# Editing a minibinder against an archease domain-containing protein

The target is a bacterial archease domain-containing protein, possibly just one domain of it.

Target sequence: MTYRFVPHTADIRASIEAPTFRRLLEDLVQVLRELVAGDRPVQPHTARVIAVQAPDPPELLLALSREILDAFQLDGFVPARLEIDTLTQPPEPPSLRGRVLGEQFDPARHETQPEIKAVTRHGLVAEPTTEGWRAALLFDV

Starting minibinder: GVDIDYDADAETVTFTFPNGDTVTVDLSDAGEVTFTPSSPDLTEDDALAAAANAFFRDPRFSLEERRKNPALRRLTRALLEWFRRLN

Backbone model:
Amino acid sequence: MTYRFVPHTADIRASIEAPTFRRLLEDLVQVLRELVAGDRPVQPHTARVIAVQAPDPPELLLALSREILDAFQLDGFVPARLEIDTLTQPPEPPSLRGRVLGEQFDPARHETQPEIKAVTRHGLVAEPTTEGWRAALLFDV
Amino acid sequence: GVDIDYDADAETVTFTFPNGDTVTVDLSDAGEVTFTPSSPDLTEDDALAAAANAFFRDPRFSLEERRKNPALRRLTRALLEWFRRLN
Repeated sequence: MTYRFVPHTADIRASIEAPTFRRLLEDLVQVLRELVAGDRPVQPHTARVIAVQAPDPPELLLALSREILDAFQLDGFVPARLEIDTLTQPPEPPSLRGRVLGEQFDPARHETQPEIKAVTRHGLVAEPTTEGWRAALLFDV
Repeated sequence: GVDIDYDADAETVTFTFPNGDTVTVDLSDAGEVTFTPSSPDLTEDDALAAAANAFFRDPRFSLEERRKNPALRRLTRALLEWFRRLN
């Protein structure tokens, strides 16, 4: 018989690798979906308009994450996916305009998760790689 | 820990810390949430972190209850914005 220590932390770190900046942002919304609703399906029943801009890619990911987490924590909106209409990326200051599809949180259908109080700048990374893009984010639970 | 007293009629929340210090939050103005510490020397970062942790863990203030109560929704927004300034 063996044993192992399973770390328990109030923080959740997410790592994302994607072939394009567009896919990186779409995958970030999938990370947020899992953080707020767990494994349960999220249906794209309604849409929320989203427009964010930032001086650089790490700040854009932060702004997008905060908008979506605010919608969940204030309005109960659970994100299903991101649809991007326009996207500006480096070397220009990044921005996106589009919508987040999702639905109202329903405790009979969605898994209650520990609430995320913050997305932090600590360890925040969003940068190009030889294979596309990578990101790292820290969520304070 | 931190005790929470919610006065629905006044639309205030008072956090009471183990040492007896308080922070009172006035939620009665939809345009502005005001935090009033009982002492000017109260260390706001530590106090607000403890208050926020207590608030988010209290079953009286679940996501469903906060969404349905505009004053609690305003408090939620204020605490989340405060966390952003620290991080």

All structures and binding effects described here are computed predictions, not laboratory measurements.

## Helices 1 and 3 around target K117

The first mutant is L80→W, in the binder's helix 3, where the leucine rests against target Q73 and K117. In silico, affinity declines relative to the starting design, which is kept. No reliable bound arrangement emerges; the indole ring may be too bulky for this spot.

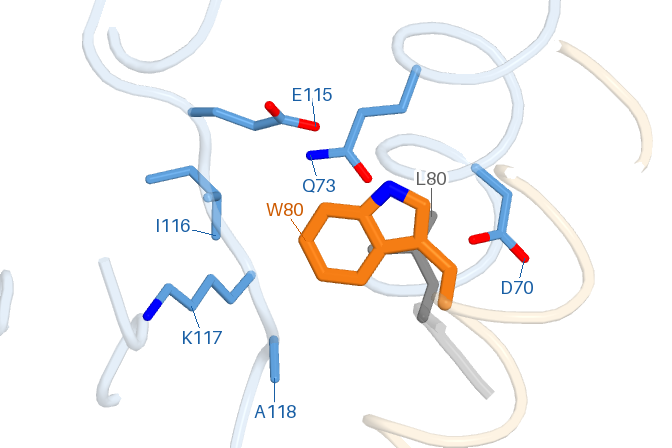
L80→W near target Q73 and K117, with the old side chain gray, the new one orange and target residues blue. Throughout, dashed lines are the polar contacts of just the one model drawn; a bond that most other predictions lack is treated as absent in the text.

Next comes N53→D + L63→F. In helix 1, N53 hydrogen-bonds to target K117; in helix 2, L63 lies against target F72, Q73 and F105. The predicted effect on affinity is detrimental, and both edits are dropped. The mutant cannot be placed with confidence, and neither edit can be blamed individually.

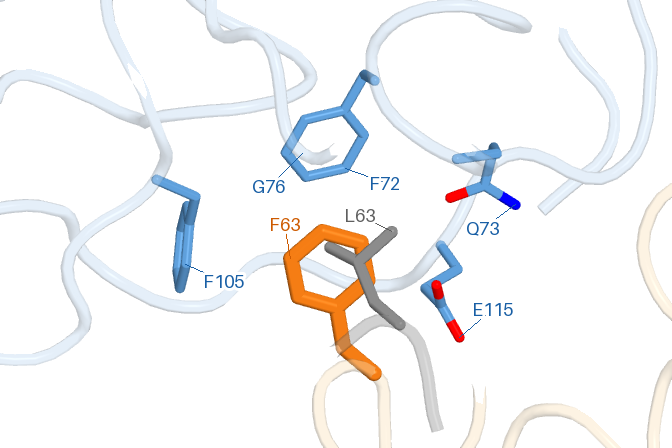
L63→F among target F72, Q73, F105 and E115.

N53→W + R73→Y + L80→I revisits two of those positions and adds binder R73 in helix 3, which touches target L74, hydrogen-bonds to its backbone and forms a salt bridge with target D75. This set is predicted to underperform the starting design and is discarded. Its placement is uncertain. Tyrosine cannot reproduce the salt bridge, but the other edits could matter as much.

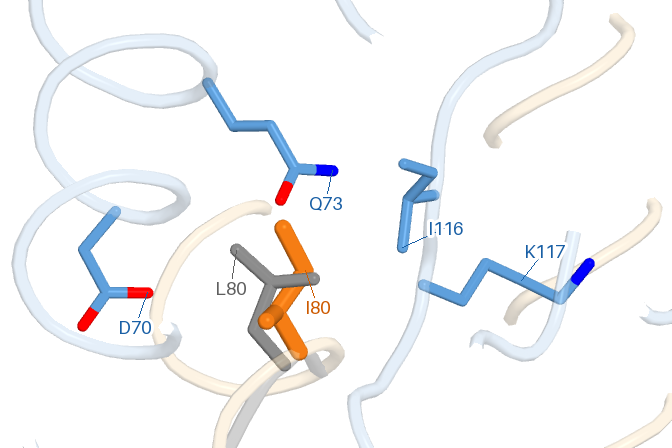
L80→I near target Q73 and K117, with the mutant laid onto the earlier design's pose.

N19→A + A52→D changes a loop residue and a helix 1 residue, neither in steady contact with the target. When you put these into the binder, predicted affinity rises, making this the best design so far. A19 remains out of contact, while D52 forms a salt bridge with target K117. That charge pairing is the likeliest explanation, though it is not tested alone. Helix 2 also adjusts: binder L63 trades target F105 for E115, and binder R67 reaches target L74 and the F72 backbone.

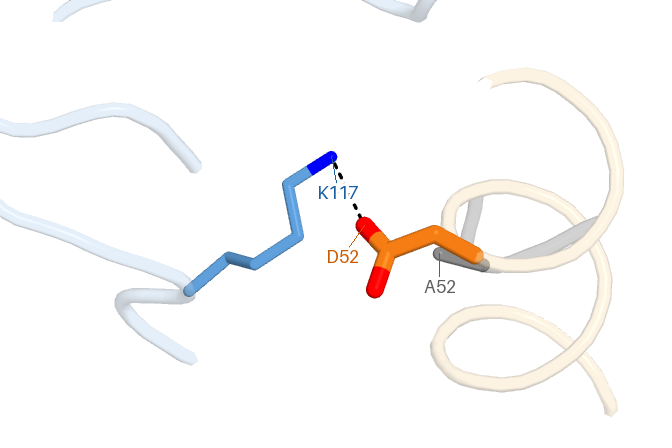
A52→D beside target K117, with the old binder laid onto the new pose.

## The loops near target Y3 and F5

In P18→K + L42→A, the binder's proline only grazes target F5, and its leucine leans on target Y3. Computed affinity declines relative to the best design so far, so neither edit stays. Neither new residue holds a steady contact, and the recent helix 2 adjustments reverse. Losing the leucine's hydrophobic contact or the proline's rigidity may shift how the binder sits.

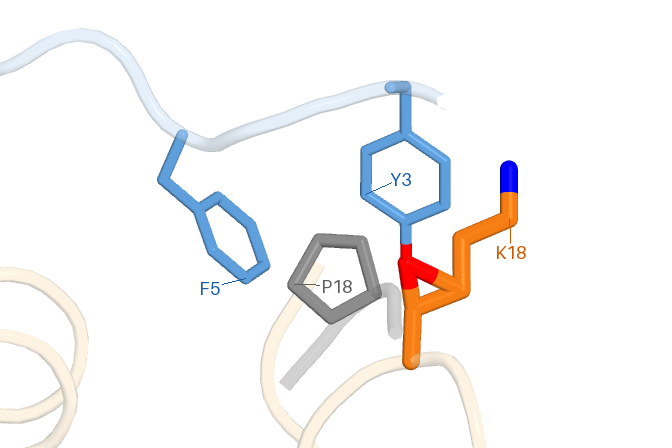
P18→K near target Y3 and F5.

## Helix 3 along target R66, D70 and L74

R84→E reverses a charge in helix 3. The arginine has a salt bridge with target D70, but also presses against the positively charged target R66. The expected effect on affinity is beneficial, and the edit is carried forward. E84 still lies against target R66, now with a hydrogen bond involving the backbone, and binder L80 gains contact with target L74. Relieving repulsion from that arginine apparently outweighs trading the salt bridge for a like charge beside D70.

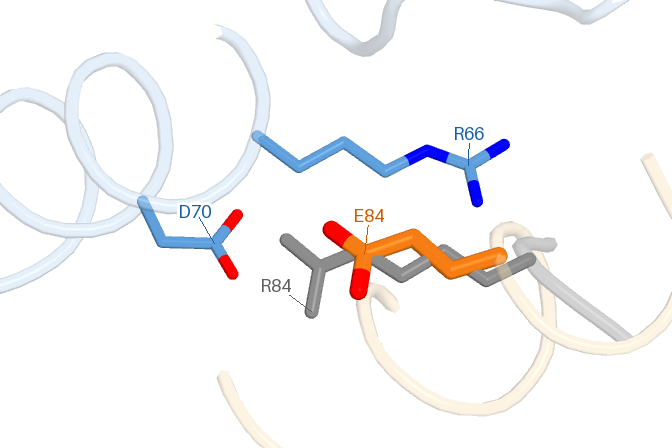
R84→E beside target R66 and D70.

T76→K + L80→H + F83→M alters three helix 3 residues. T76 touches target L74, L80 touches target Q73 and L74, and F83 covers target A118, T120 and D140. The prediction puts this set far below the best design so far, and it is dropped. No dependable pose is found. Placing charged and polar groups against the hydrophobic L74 may be costly, although the loss of the phenyl ring is mixed in.

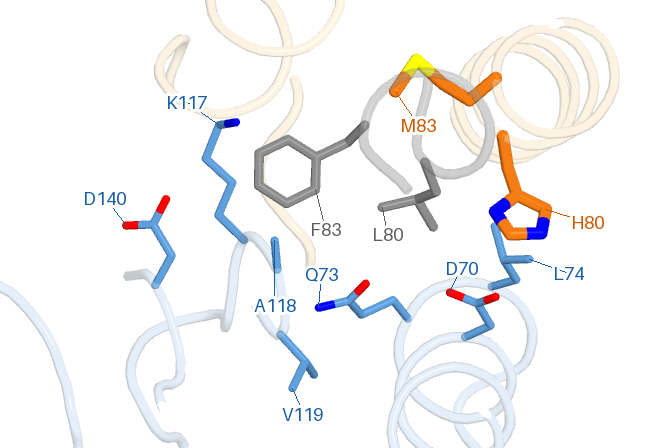
L80→H and F83→M near target Q73, L74, A118 and D140.

## Helix 2 and its neighbors around target F105 and E115

The next mutant is L63→F + E64→R + L79→W. Binder L63 currently touches target Q73 and E115, while E64 in helix 2 and L79 in helix 3 have no steady partners. With these edits in the binder, predicted affinity rises, and all three are kept. F63 spans target F72, Q73, F105 and E115. R64 lies on target P107 and forms a salt bridge with E111, and W79 reaches target K117 and A118. These additions seem to outweigh losing binder R67's hydrogen bond to target F72 and binder R73's salt bridge. Credit cannot be divided, and L63→F also appeared in a mutant that fared worse, so its companions or the background matter.

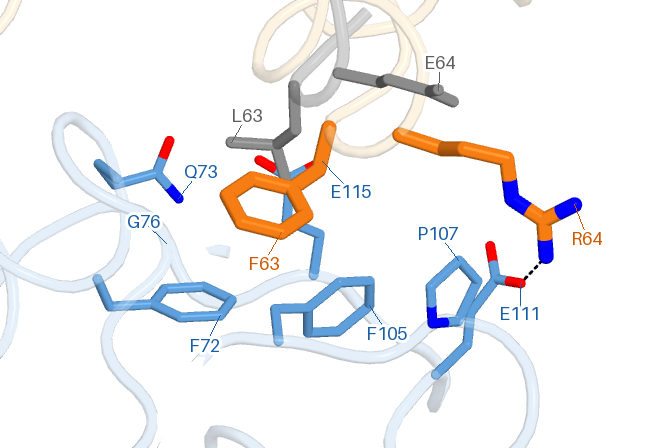
L63→F and E64→R near target F72, F105, P107, E111 and E115.

F56→Y + R66→Y + N87→S spans the binder. F56 in helix 1 rests on target K117. Binder R66 in helix 2 hydrogen-bonds to target Q73 and pairs with E115. The terminal N87 touches target T120 and shares a backbone-to-backbone hydrogen bond with R121. In silico, affinity falls far below that of the best design so far, which stands. The binding geometry is unresolved; removing the charge that pairs with target E115 is one plausible cause.

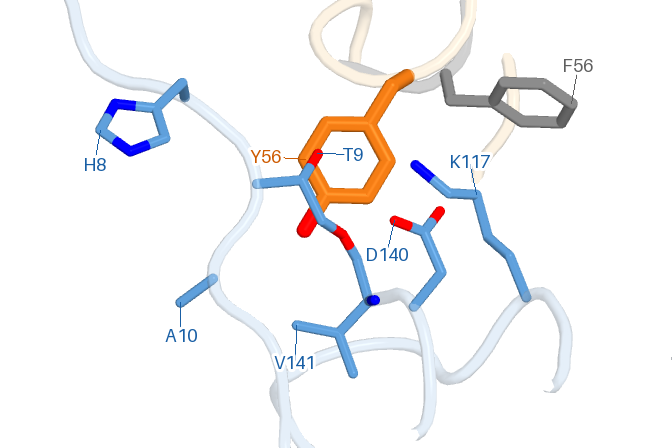
F56→Y near target K117, D140 and V141, with the mutant laid onto the earlier design's pose.

In R67→L + R77→K + E84→Q, binder R67 of helix 2 starts against target F105. In helix 3, R77 touches target L74, and E84 contacts target R66 while sitting near the like charge of D70. The predicted effect is beneficial, giving a new best design so far. L67 fits against target G76 and F105, K77 retains the L74 contact, and Q84 stays on target R66 while hydrogen-bonding to D70. Leucine plausibly suits the aromatic surface, and a neutral amide can sit between opposite charges without repelling either.

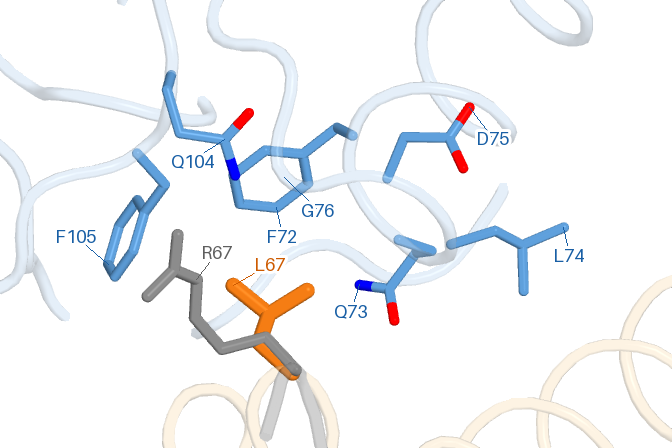
R67→L near target G76 and F105.

F63→M + R73→N + N87→K replaces the binder's ring on target F72, Q73, F105 and E115, its arginine on target L74, and its asparagine at target T120 and R121. The set is predicted to underperform the best design so far by a wide margin and is discarded. N73 and K87 preserve the old contacts, and K87 adds a salt bridge with target D140. However, M63 loses target E115, while binder R66, W79 and F83 lose target Q73, K117 and T120, respectively. The new charge pair and a few gains elsewhere apparently cannot offset this loosening.

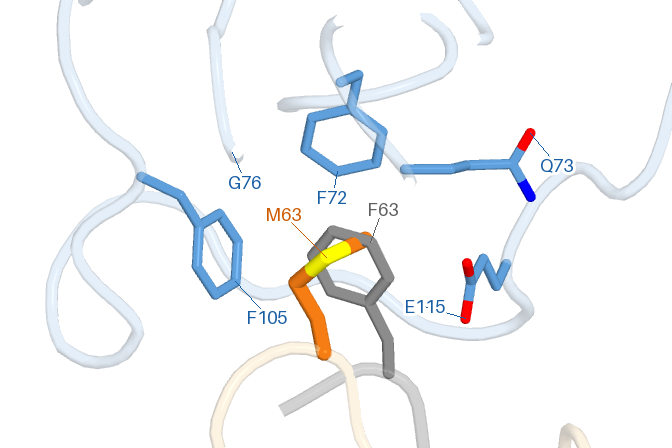
F63→M among target F72, Q73, F105 and E115.

L67→E changes only the binder's leucine against target G76 and F105. With this edit, predicted affinity falls sharply, so leucine stays. E67 hydrogen-bonds to target Q104 but gives up both earlier contacts. One hydrogen bond seems a poor exchange for covering a nonpolar patch, particularly since a carboxylate is costly to strip of water.

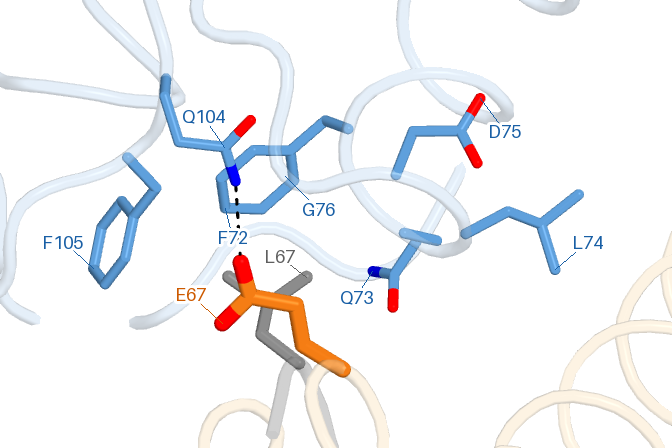
L67→E near target G76, Q104 and F105.

## The interface from helix 2 across to target D140

R57→P + F63→V + F83→R edits every helix. Binder R57 hydrogen-bonds to the backbone of target V141 but sits near the positive K117. F63 spans target F72, Q73, F105 and E115, and F83 covers target A118, T120 and D140. Computed affinity is about level with the best design so far, which is retained. P57 only brushes target K117. V63 keeps all the ring's partners and adds a hydrogen bond to E115 involving the backbone. R83 holds target A118 and pairs with D140, though it brings positive charge near K117. Gains and losses may cancel, and an aromatic ring appears dispensable at binder positions 63 and 83 in this combination.

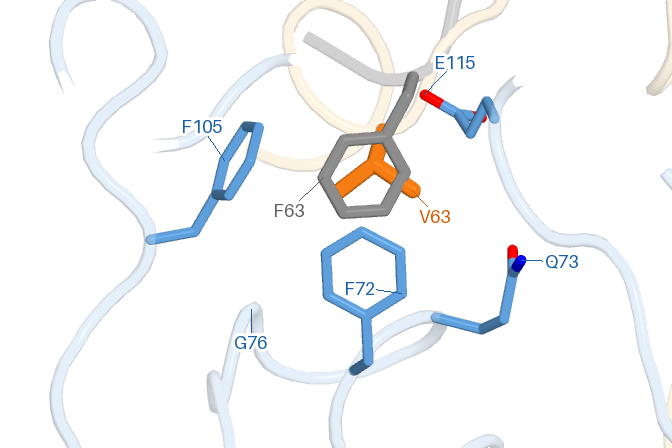
F63→V among target F72, Q73, F105 and E115.

F63→L + K77→R + Q84→Y restores two of the binder's starting residues and replaces its glutamine between target R66 and D70. Beforehand, F63 has the same partners and K77 touches target L74. The predicted effect is strongly detrimental, and the edits are dropped. R77 still touches L74, and Y84 contacts target R66 and D70, retaining the hydrogen bond. L63 loses target E115, as methionine did and valine did not. That is suggestive, but the contacts do not fully explain so large a drop.

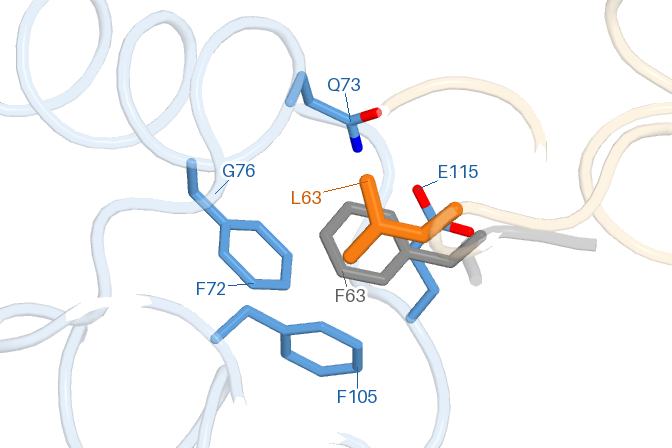
F63→L among target F72, Q73, F105 and E115.

R64→Q + L67→Y + Q84→L replaces the binder's arginine at target P107 and E111, its leucine at target G76 and F105, and its glutamine at target R66 and D70. The prediction places this set far behind the best design so far, which stands. No trustworthy complex results. Glutamine cannot keep the salt bridge, tyrosine may crowd the patch, and leucine's side chain cannot hydrogen-bond to D70; any could contribute.

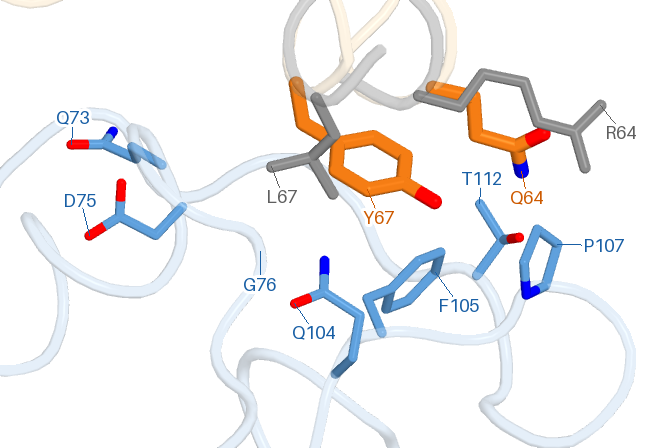
L67→Y and R64→Q near target G76, F105 and P107.

R64→H + T76→A + F83→L changes the same arginine, the binder's threonine on target L74, and its phenylalanine over target A118, T120 and D140. When you put these in, predicted affinity falls steeply, and none is kept. The binder's position is again uncertain. Histidine is shorter than arginine and mostly neutral, so it probably forfeits the pairing with target E111, while the other edits trim contact surface.

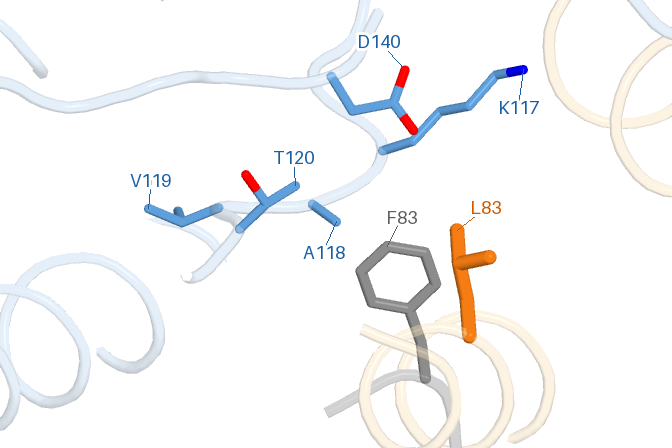
F83→L near target A118, T120 and D140.

## What this target wants from a binder

The best design overall is the mutant that introduced R67→L + R77→K + E84→Q. Relative to the start, it carries N19→A + A52→D + L63→F + E64→R + R67→L + R77→K + L79→W + R84→Q. It is predicted to bind far better, with a confidently modelled interface.

Final sequence: GVDIDYDADAETVTFTFPAGDTVTVDLSDAGEVTFTPSSPDLTEDDALAAADNAFFRDPRFSFRERLKNPALRRLTKAWLEWFQRLN

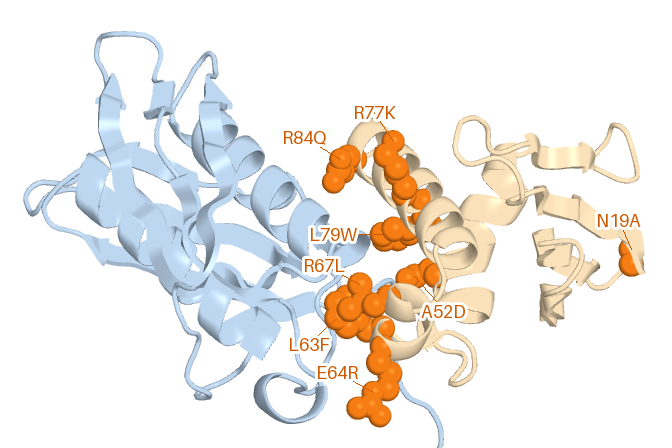
The whole final complex, with the target pale blue, the binder pale orange and side chains that differ from the start as orange spheres.

The predictions favor matched charges: binder D52 opposite target K117, and binder R64 and R66 opposite target E111 and E115. Between target R66 and D70, they favor glutamate over arginine at binder position 84, and the best design uses neutral glutamine.

They also favor broad nonpolar contact. Binder position 63 does best in designs where it reaches target E115 as well as F72, Q73 and F105, and leucine suits position 67. Binder F56 and W79 rest on target K117, while R73, T76, K77 and L80 surround target L74. F83 covers target A118, T120 and D140, although arginine is tolerated there in one combination.

The clearest things to avoid, each tested alone, are glutamate at binder position 67 and tryptophan at 80. The predictions also discourage removing the arginines at binder positions 64 and 66, though that evidence comes only from combined edits.